Target (BlaI/MecI/CopY family transcriptional regulator, Chitinophagaceae): MKKEKKSVPTDAELEILQILWQHKGATVREVYDLISQRKKCAYTSTLKIMQNMTAKGLVRRTITDQVHTYEAAVEEARVRNSQVKELIDRFFRGSYSQLALHALGQSSKEEDLDELLDLVKKLKKDKK
Starting binder: MNLSPERKREILAENYAREADLIKMIAELEKMVMKTELVEFLLRVYKRALKVARETIEAVLNS

Predicted starting complex, target first:
């Protein structure tokens, strides 16, 4: 069953996930405080997003002594790879070969080829 | 070597197209909230190529 197709994180959700991965869990207040240092946001917007993320299966909530702590429910590596795949789908027609050909056509350094081949192998392996 | 006006137009058209493509790709990569190793690699390669395209355009315009 393919349950996760509709739970691709938005940019706002990715920002929250990065906080939760780094801090190994957080309350809505802690997430809000960190985000509001960089940009204007409302506490109620952060709360709503995190509640929706719980419903989508991106985070899980636990309650200890009436404190609601959220943890990421998805692996950072899987989300990272899905973000690159989305770029490949948009600009390279879903083809890792097209990405490699485009990047090699722009490259003037021999070591870029070796690095690209290693990176593409990692992405192809994770696809399975 | 003297470049004909036609050849200059061909080189400029090619490099303006390359510049536009690279600017678009760089902007999309920089907008990604998560910077994977692949994204960082592509940014390095594309930014180098953009600099070369711009230098080529300038050289032809000054010839």
């Amino acid at each position: 069953m393919k349950k996760e197709k509709k739970s691709v994180p938005t940019d706002a959700e990715l920002e929250i996930l990065q906080i939760l991965w780094q801090h190994k869990g957080a309350t809505v207040r802690e997430v809000y405080d960190l985000i509001s240092q960089r940009k204007k946001c409302a506490y109620t917007s952060t709360l709503k997003i995190m509640q929706n993320m719980t419903a989508k299966g991106l985070v899980r909530r636990t309650i200890t002594d009436q404190v609601h702590t959220y943890e990421a429910a998805v692996e950072e590596a899987r989300v990272r790879n899905s973000q690159v795949k989305e770029l490949i789908d948009r600009f390279f027609r879903g083809s890792y070969s097209q990405l490699a050909l485009h990047a090699l056509g722009q490259s003037s350094k021999e070591e870029d080829l070796d690095e690209l081949l290693d990176l593409v192998k990692k992405l192809k392996k994770d696809k399975k | 070597m003297n470049l004909s006006p036609e050849r200059k137009r061909e080189i400029l058209a090619e490099n303006y197209a390359r510049e536009a493509d690279l600017i678009k790709m760089i902007a999309e990569l920089e907008k990604m909230v998560m910077k994977t190793e692949l994204v960082e690699f592509l940014l390095r390669v594309y930014k180098r190529a953009l600099k070369v395209a711009r230098e080529t355009i300038e050289a032809v315009l000054n010839s």

Binding was never measured here; every structure and every effect described is computed by a structure prediction model.

### Variant 1: E28L

Carrying E28L, the binder is predicted to be impaired in binding relative to the incumbent, here the starting design. Binder residue 28 sits on helix 1. As glutamate it forms a salt bridge with the target's R90 and packs against the target's F91. Leucine keeps the F91 contact but has no charge to offer R90, and losing that pairing probably accounts for the drop. The incumbent stays.

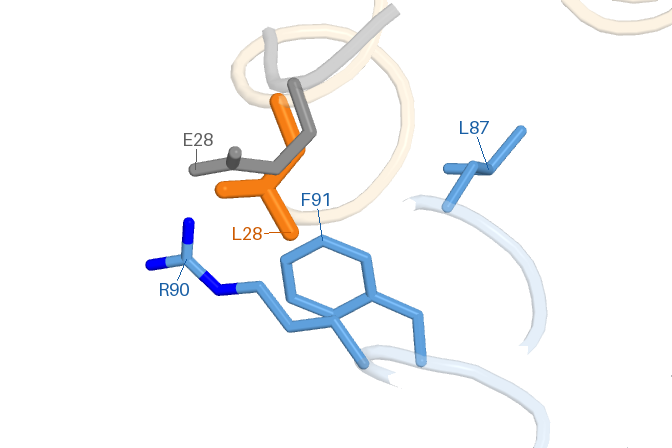
E28L in close-up, with the old side chain gray, the new one orange and the target's L87, R90 and F91 blue. In every panel, a dashed line is a polar contact in that particular model; a bond that most other predictions lack is treated as absent in the text.

### Variant 2: L42I/R48M

In the L42I/R48M variant, recognition of the target is predicted to be far poorer than in the incumbent. Both positions are on helix 2. L42 packs on the target's L99, while R48 pairs with the target's D112 and lies along K109, despite the like charge there. The model places neither new side chain reliably, so their contacts are unknown. Methionine cannot replace the arginine's charge, which may contribute, but the two mutations are not separated. The incumbent is kept.

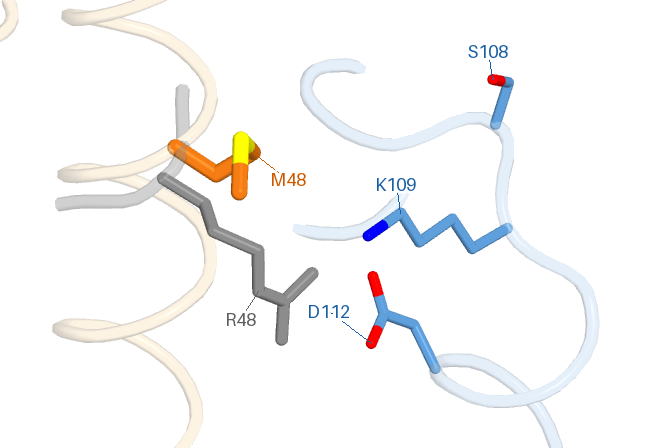
R48M in close-up, beside the target's S108, K109 and D112.

### Variant 3: L42F

With L42F, the binder may well bind the target less avidly than the incumbent. This mutation tests helix 2 position 42 alone. Leucine there rests on the target's L99; the phenylalanine has no dependable predicted placement. Both side chains are hydrophobic, so greasiness is not what changes. The larger, flat ring may simply suit the space less well than leucine does. L42 remains in the incumbent.

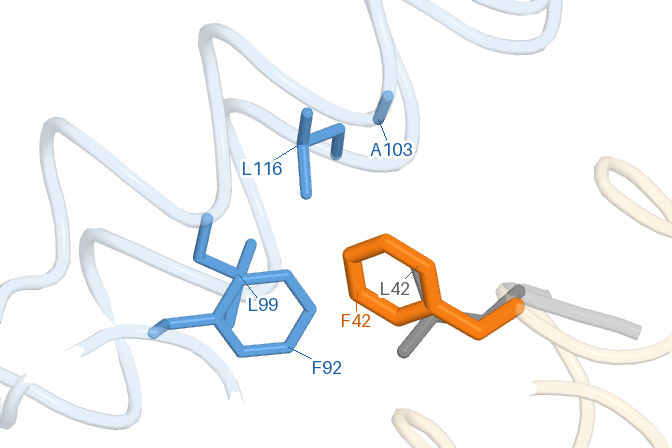
L42F in close-up, with the target's F92, L99, A103 and L116.

### Variant 4: M32R/Y46S

Curator note — with M32R/Y46S in place, the binder plausibly binds the target better than the incumbent. M32, in the loop between the helices, packs on the target's Q83 and L87. Arginine keeps L87, hydrogen-bonds to both the side chain and the backbone of Q83, and forms a salt bridge with the target's E86. On helix 2, Y46 packs on the target's H102, A103 and Q106 and hydrogen-bonds to H102; serine retains only the hydrogen bond. The new polar contacts of R32 are a likely source of the gain, though the pair was not split. Both mutations carry forward.

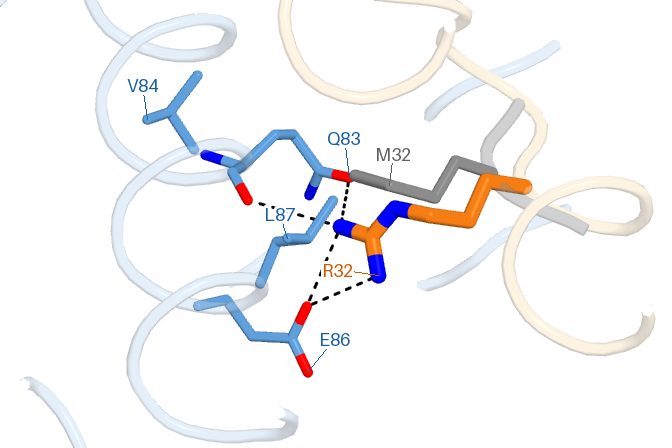
M32R in close-up, with the target's Q83, V84, E86 and L87.

### Variant 5: F41N/R48H

Carrying F41N/R48H, the binder is predicted to be severely impaired in binding relative to the incumbent. F41, on helix 2, is a broad hydrophobic contact, reaching the target's A103, D112, E115, L116 and L119. R48, further along the helix, pairs with D112 and packs on K109. Neither replacement has a trustworthy predicted position. Asparagine is smaller and polar, a poor substitute for phenylalanine beside leucines, but the share owed to R48H cannot be told. Neither mutation is kept.

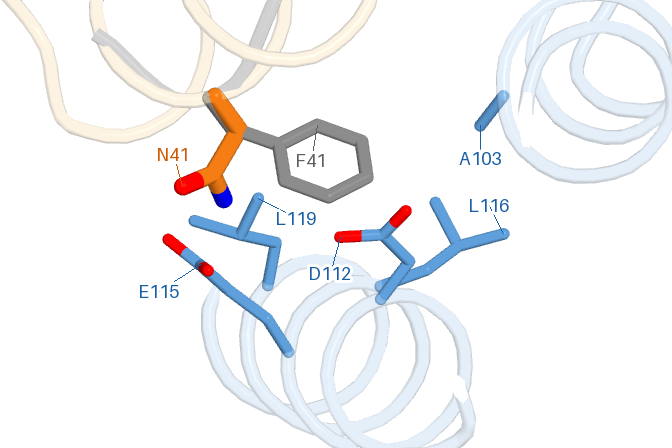
F41N laid onto the earlier design's pose, with the target's A103, D112, E115, L116 and L119.

### Variant 6: M34V

In the M34V variant, recognition of the target is predicted to be poorer than in the incumbent. M34 lies in the loop and packs on the target's R80 and Q83. Valine touches the target's L14, E15 and Q18 instead. Nearby, R32 gives up its hydrogen bond to the Q83 backbone, L29 leaves L87, and V33 leaves L14. Valine's shorter side chain may be unable to hold methionine's place, so the loop's other contacts suffer. M34 stays.

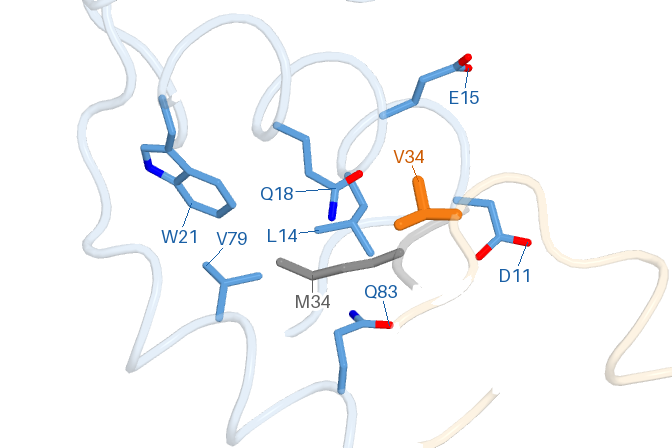
M34V in close-up, with the target's D11, L14, E15, Q18, W21, V79 and Q83.

### Variant 7: V33A

With V33A, the binder may well bind the target about as before. V33, also in the loop, packs on the target's D11, L14 and E15, and its backbone hydrogen-bonds to Q18. Alanine drops only the E15 contact. The hydrogen bond survives, as might be expected of one that does not involve the side chain, and the valine's extra bulk seems to add little. With no gain to adopt, the incumbent keeps V33.

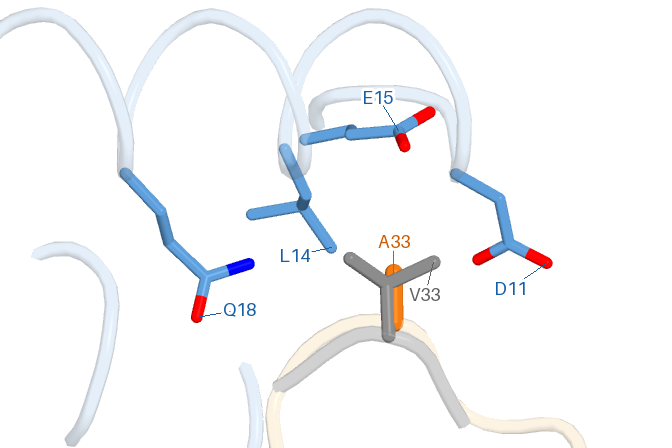
V33A in close-up, with the target's D11, L14, E15 and Q18.

### Variant 8: E37Q/L38K

Curator note — with E37Q/L38K in place, the binder plausibly binds the target much worse than the incumbent. These neighbors open helix 2. E37 makes a salt bridge with the target's K122, and L38 packs among the target's V84, L87, I88 and L99. Neither new side chain is placed with confidence. Glutamine removes a charge that had a partner, while lysine brings one to a hydrophobic patch. Either could be costly, and their effects are not isolated. The incumbent is unchanged.

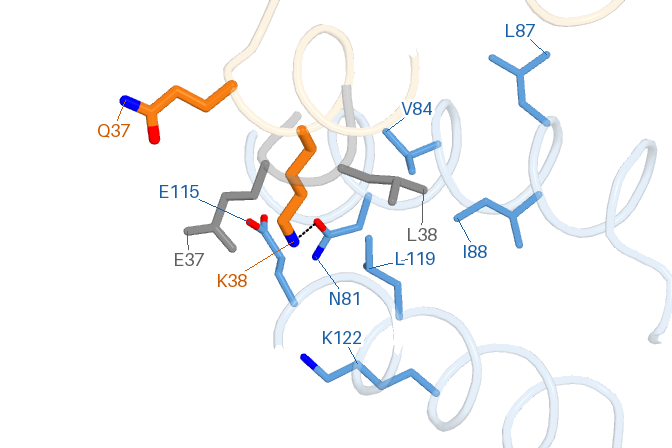
E37Q and L38K in close-up, with the target's N81, V84, L87, I88, E115, L119 and K122.

### Variant 9: M25S/V33T

Carrying M25S/V33T, the binder is predicted to be severely impaired in binding relative to the incumbent. M25, on helix 1, packs on the target's F91, F92 and H102; V33 is the loop residue beside D11, L14 and E15. The model settles on no clear position for either replacement. Serine is too small and polar to stand in for methionine against two phenylalanines. Since V33A was nearly neutral, M25S is the likelier culprit, but threonine at 33 was never tried alone. M25 and V33 both stay.

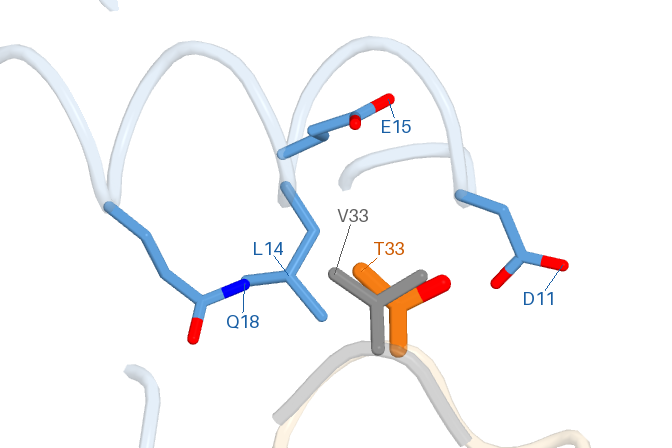
V33T in close-up, with the target's D11, L14, E15 and Q18.

### Variant 10: R32H/M34W

In the R32H/M34W variant, recognition of the target is predicted to be far poorer than in the incumbent. At loop position 32, histidine keeps the hydrogen bond to the Q83 side chain but loses the one to its backbone, the salt bridge with E86 and the packing on L87. At 34, tryptophan spreads over the target's L14, Q18, W21, E76, V79 and R80, yet leaves Q83. Binder residues V33, T36 and L38 each lose a contact as well. More surface touched at 34 does not offset the losses around it, though which mutation matters more is unresolved. R32 and M34 are retained.

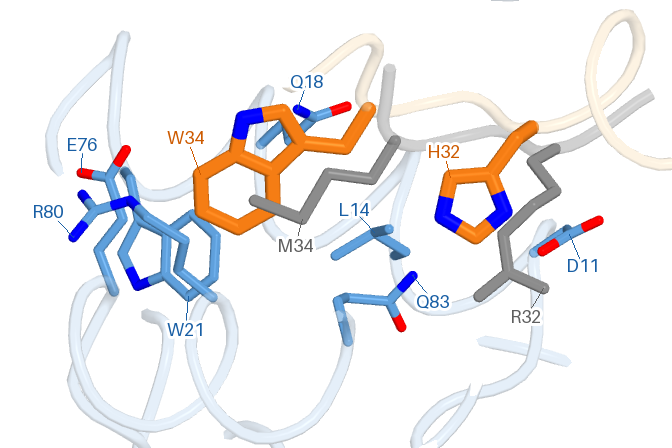
R32H and M34W in close-up, with the target's D11, L14, Q18, W21, E76, R80 and Q83.

### Variant 11: S46Y/A49Q

With S46Y/A49Q, the binder may well bind the target more avidly than the incumbent. Both positions are on helix 2. Serine 46 only hydrogen-bonds to the target's H102; tyrosine keeps that bond and also packs on H102 and A103. A49 packs on Q106, whereas glutamine hydrogen-bonds to the backbone of A103. Some contacts made by M25, F41 and L42 disappear. An aromatic ring and a longer polar side chain plausibly both help, but neither was tested alone. Both mutations join the incumbent, returning position 46 to its original tyrosine.

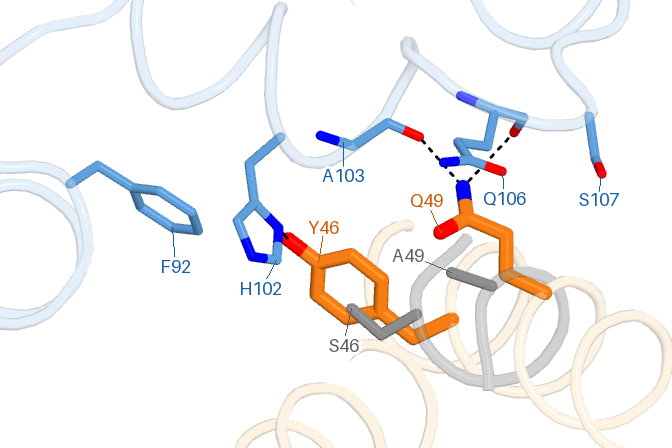
S46Y and A49Q in close-up, with the target's F92, H102, A103, Q106 and S107.

### Variant 12: L29M

Curator note — with L29M in place, the binder plausibly binds the target better than the incumbent. Position 29 is on the target-facing side of helix 1, where leucine packs on the target's L87. Methionine keeps that contact and adds the target's F91. Elsewhere, binder residue R18 gains a hydrogen bond to Q106, while Y46 loses its packing on A103. The longer, still hydrophobic side chain probably helps by touching both target residues. As the only change made, L29M earns the credit, and it carries forward.

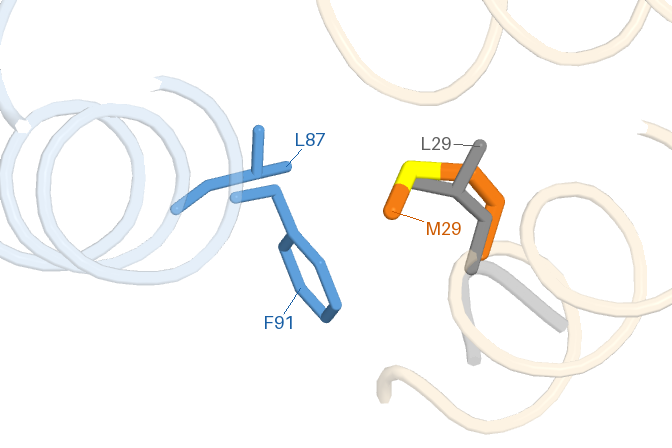
L29M in close-up, with the target's L87 and F91.

### Variant 13: V45Y

Carrying V45Y, the binder is predicted to be impaired in binding relative to the incumbent. V45, on helix 2, packs on the target's D112. Tyrosine turns to other partners, packing on A103, Q106 and S107 and hydrogen-bonding to the backbone of H102. Meanwhile Q49 loses its hydrogen bond to the A103 backbone, and L42 exchanges L99 for L87. The bulky ring may be disturbing its neighbors, which would explain why its own added contacts bring no benefit. V45 stays.

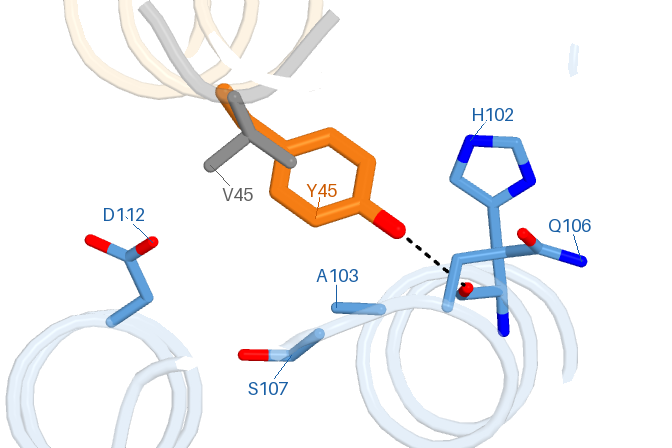
V45Y in close-up, with the target's H102, A103, Q106, S107 and D112.

### Variant 14: F41E

In the F41E variant, recognition of the target is predicted to be far poorer than in the incumbent. This isolates helix 2 position 41, where phenylalanine packs on the target's D112, E115, L116 and L119. Glutamate keeps only L119 and brings its negative charge close to that of E115. Lost hydrophobic packing and like-charge repulsion both point the same way. The incumbent keeps F41.

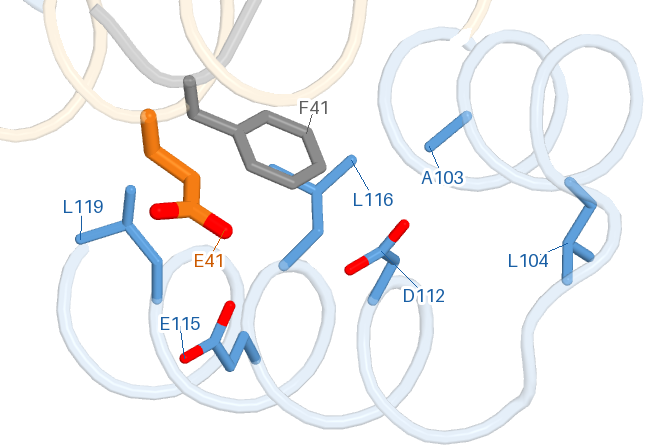
F41E in close-up, with the target's A103, L104, D112, E115, L116 and L119.

### Variant 15: M29Y/R48K

With M29Y/R48K, the binder may well bind the target far less avidly than the incumbent. On helix 1, tyrosine 29 touches the same target residues as methionine, L87 and F91. On helix 2, lysine 48 keeps the salt bridge with D112 but no longer packs on K109. R18 also loses its hydrogen bond to Q106. These modest differences do not explain so large a drop, and the mutations were not separated. M29 and R48 remain.

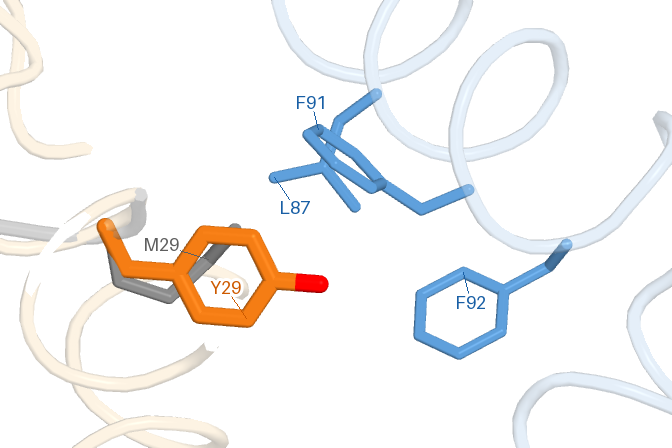
M29Y in close-up, with the target's L87, F91 and F92.

### Variant 16: E28F/V39S

Curator note — with E28F/V39S in place, the binder plausibly binds the target much worse than the incumbent. In the incumbent, E28 on helix 1 packs on the target's F91. Phenylalanine gains contact with L87 and R90 too. Position 39, on helix 2, hardly meets the target with either residue. Around them, M29 loses F91, and R32 loses both L87 and its hydrogen bond to the Q83 backbone. The added ring may crowd these neighbors, but V39S could also contribute. Neither mutation is adopted.

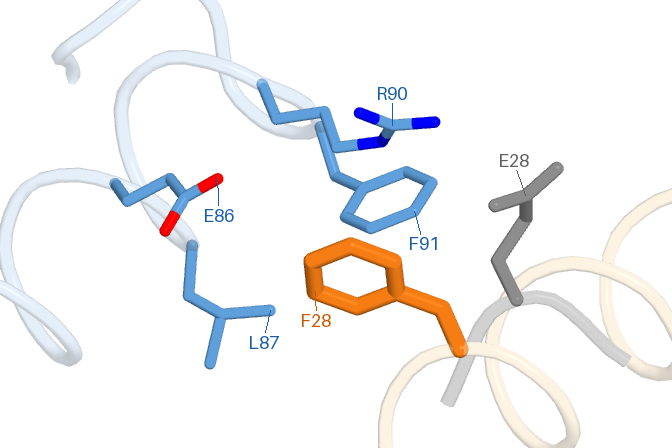
E28F in close-up, with the target's E86, L87, R90 and F91.

### Variant 17: L38R/R48M

Carrying L38R/R48M, the binder is predicted to be severely impaired in binding relative to the incumbent. Both lie on helix 2: L38 packs on the target's I88 and L99, and R48 pairs with D112 while packing on K109. The predicted positions of the new side chains are too uncertain to read. Arginine puts a charge where the target is hydrophobic, and methionine removes one that had a partner. Both are plausible costs that this variant cannot apportion. The incumbent stands.

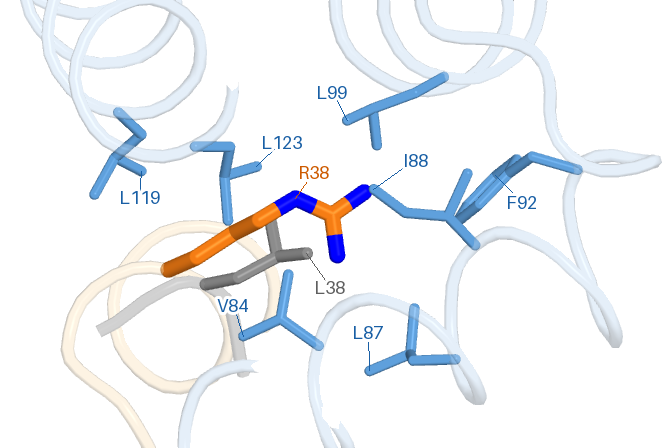
L38R laid onto the earlier design's pose, with the target's V84, L87, I88, F92, L99, L119 and L123.

### Variant 18: T36N/V45A

In the T36N/V45A variant, recognition of the target is predicted to be far poorer than in the incumbent. In the loop, asparagine 36 packs on the target's R80 and V84 just as threonine does. On helix 2, alanine 45 gives up V45's packing on D112 and only grazes A103; F41 loses D112 too. Alanine's small size may leave a gap, but the contacts hardly account for the scale of the loss, and T36N is not cleared. T36 and V45 stay.

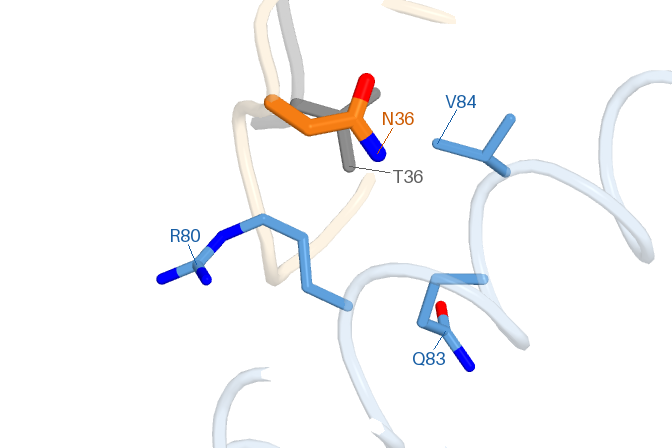
T36N in close-up, with the target's R80, Q83 and V84.

### Variant 19: R18Q

With R18Q, the binder may well bind the target about as before. R18, on helix 1, hydrogen-bonds to the target's Q106 and packs on it. Glutamine makes only slight contact there and forms no hydrogen bond. The near-neutral result suggests that this polar contact contributes little. R18 is retained, and the incumbent from L29M is the best design overall. It differs from the start by L29M, M32R and A49Q, and is predicted to bind far better.

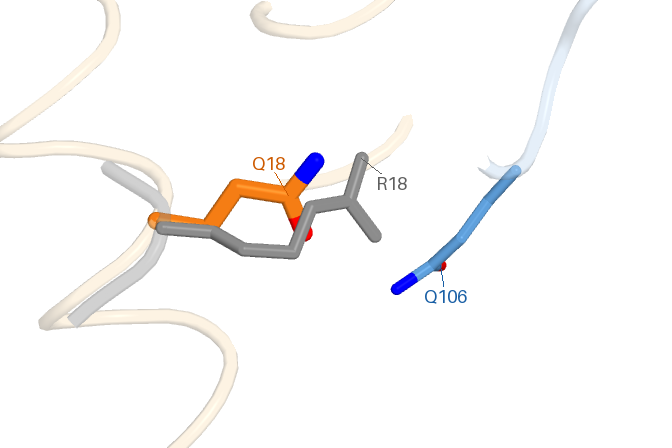
R18Q in close-up, with the target's Q106.

Final binder: MNLSPERKREILAENYAREADLIKMIAEMEKRVMKTELVEFLLRVYKRQLKVARETIEAVLNS

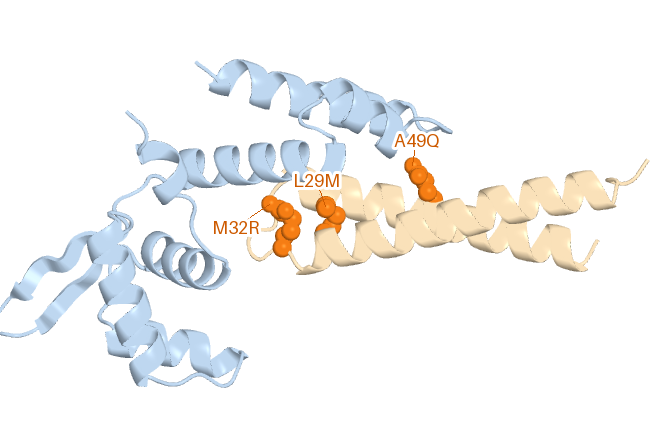
The whole final complex, with the target pale blue, the binder pale orange and the side chains that differ from the start shown as orange spheres.

### What this target favors in a binder

The predictions favor a hydrophobic core flanked by matched charges. At binder position 41, a large aromatic side chain suits the target's L116 and L119; glutamate alone is very costly. Position 42 favors leucine over phenylalanine, and position 29 favors methionine over leucine, against L87 and F91. Positions 25 and 38 also appear to need hydrophobic side chains, though their polar replacements were tried only in pairs.

In the loop, arginine at 32 looks well matched to Q83 and E86, and methionine at 34 is preferred to valine. Position 33 tolerates alanine. Glutamate at 28 is favored over leucine, and E37 and R48 have oppositely charged partners in K122 and D112. Every change at 37 or 48 came with another mutation, so their individual weight is uncertain. Glutamine at 49 accompanied a gain alongside tyrosine at 46, but neither is proven alone.

What to avoid is charge against the leucine-rich surface, and bulk added merely to touch more of the target: tyrosine at 45 gains contacts and is still predicted to bind worse. At the edge, R18 can become glutamine at little predicted cost.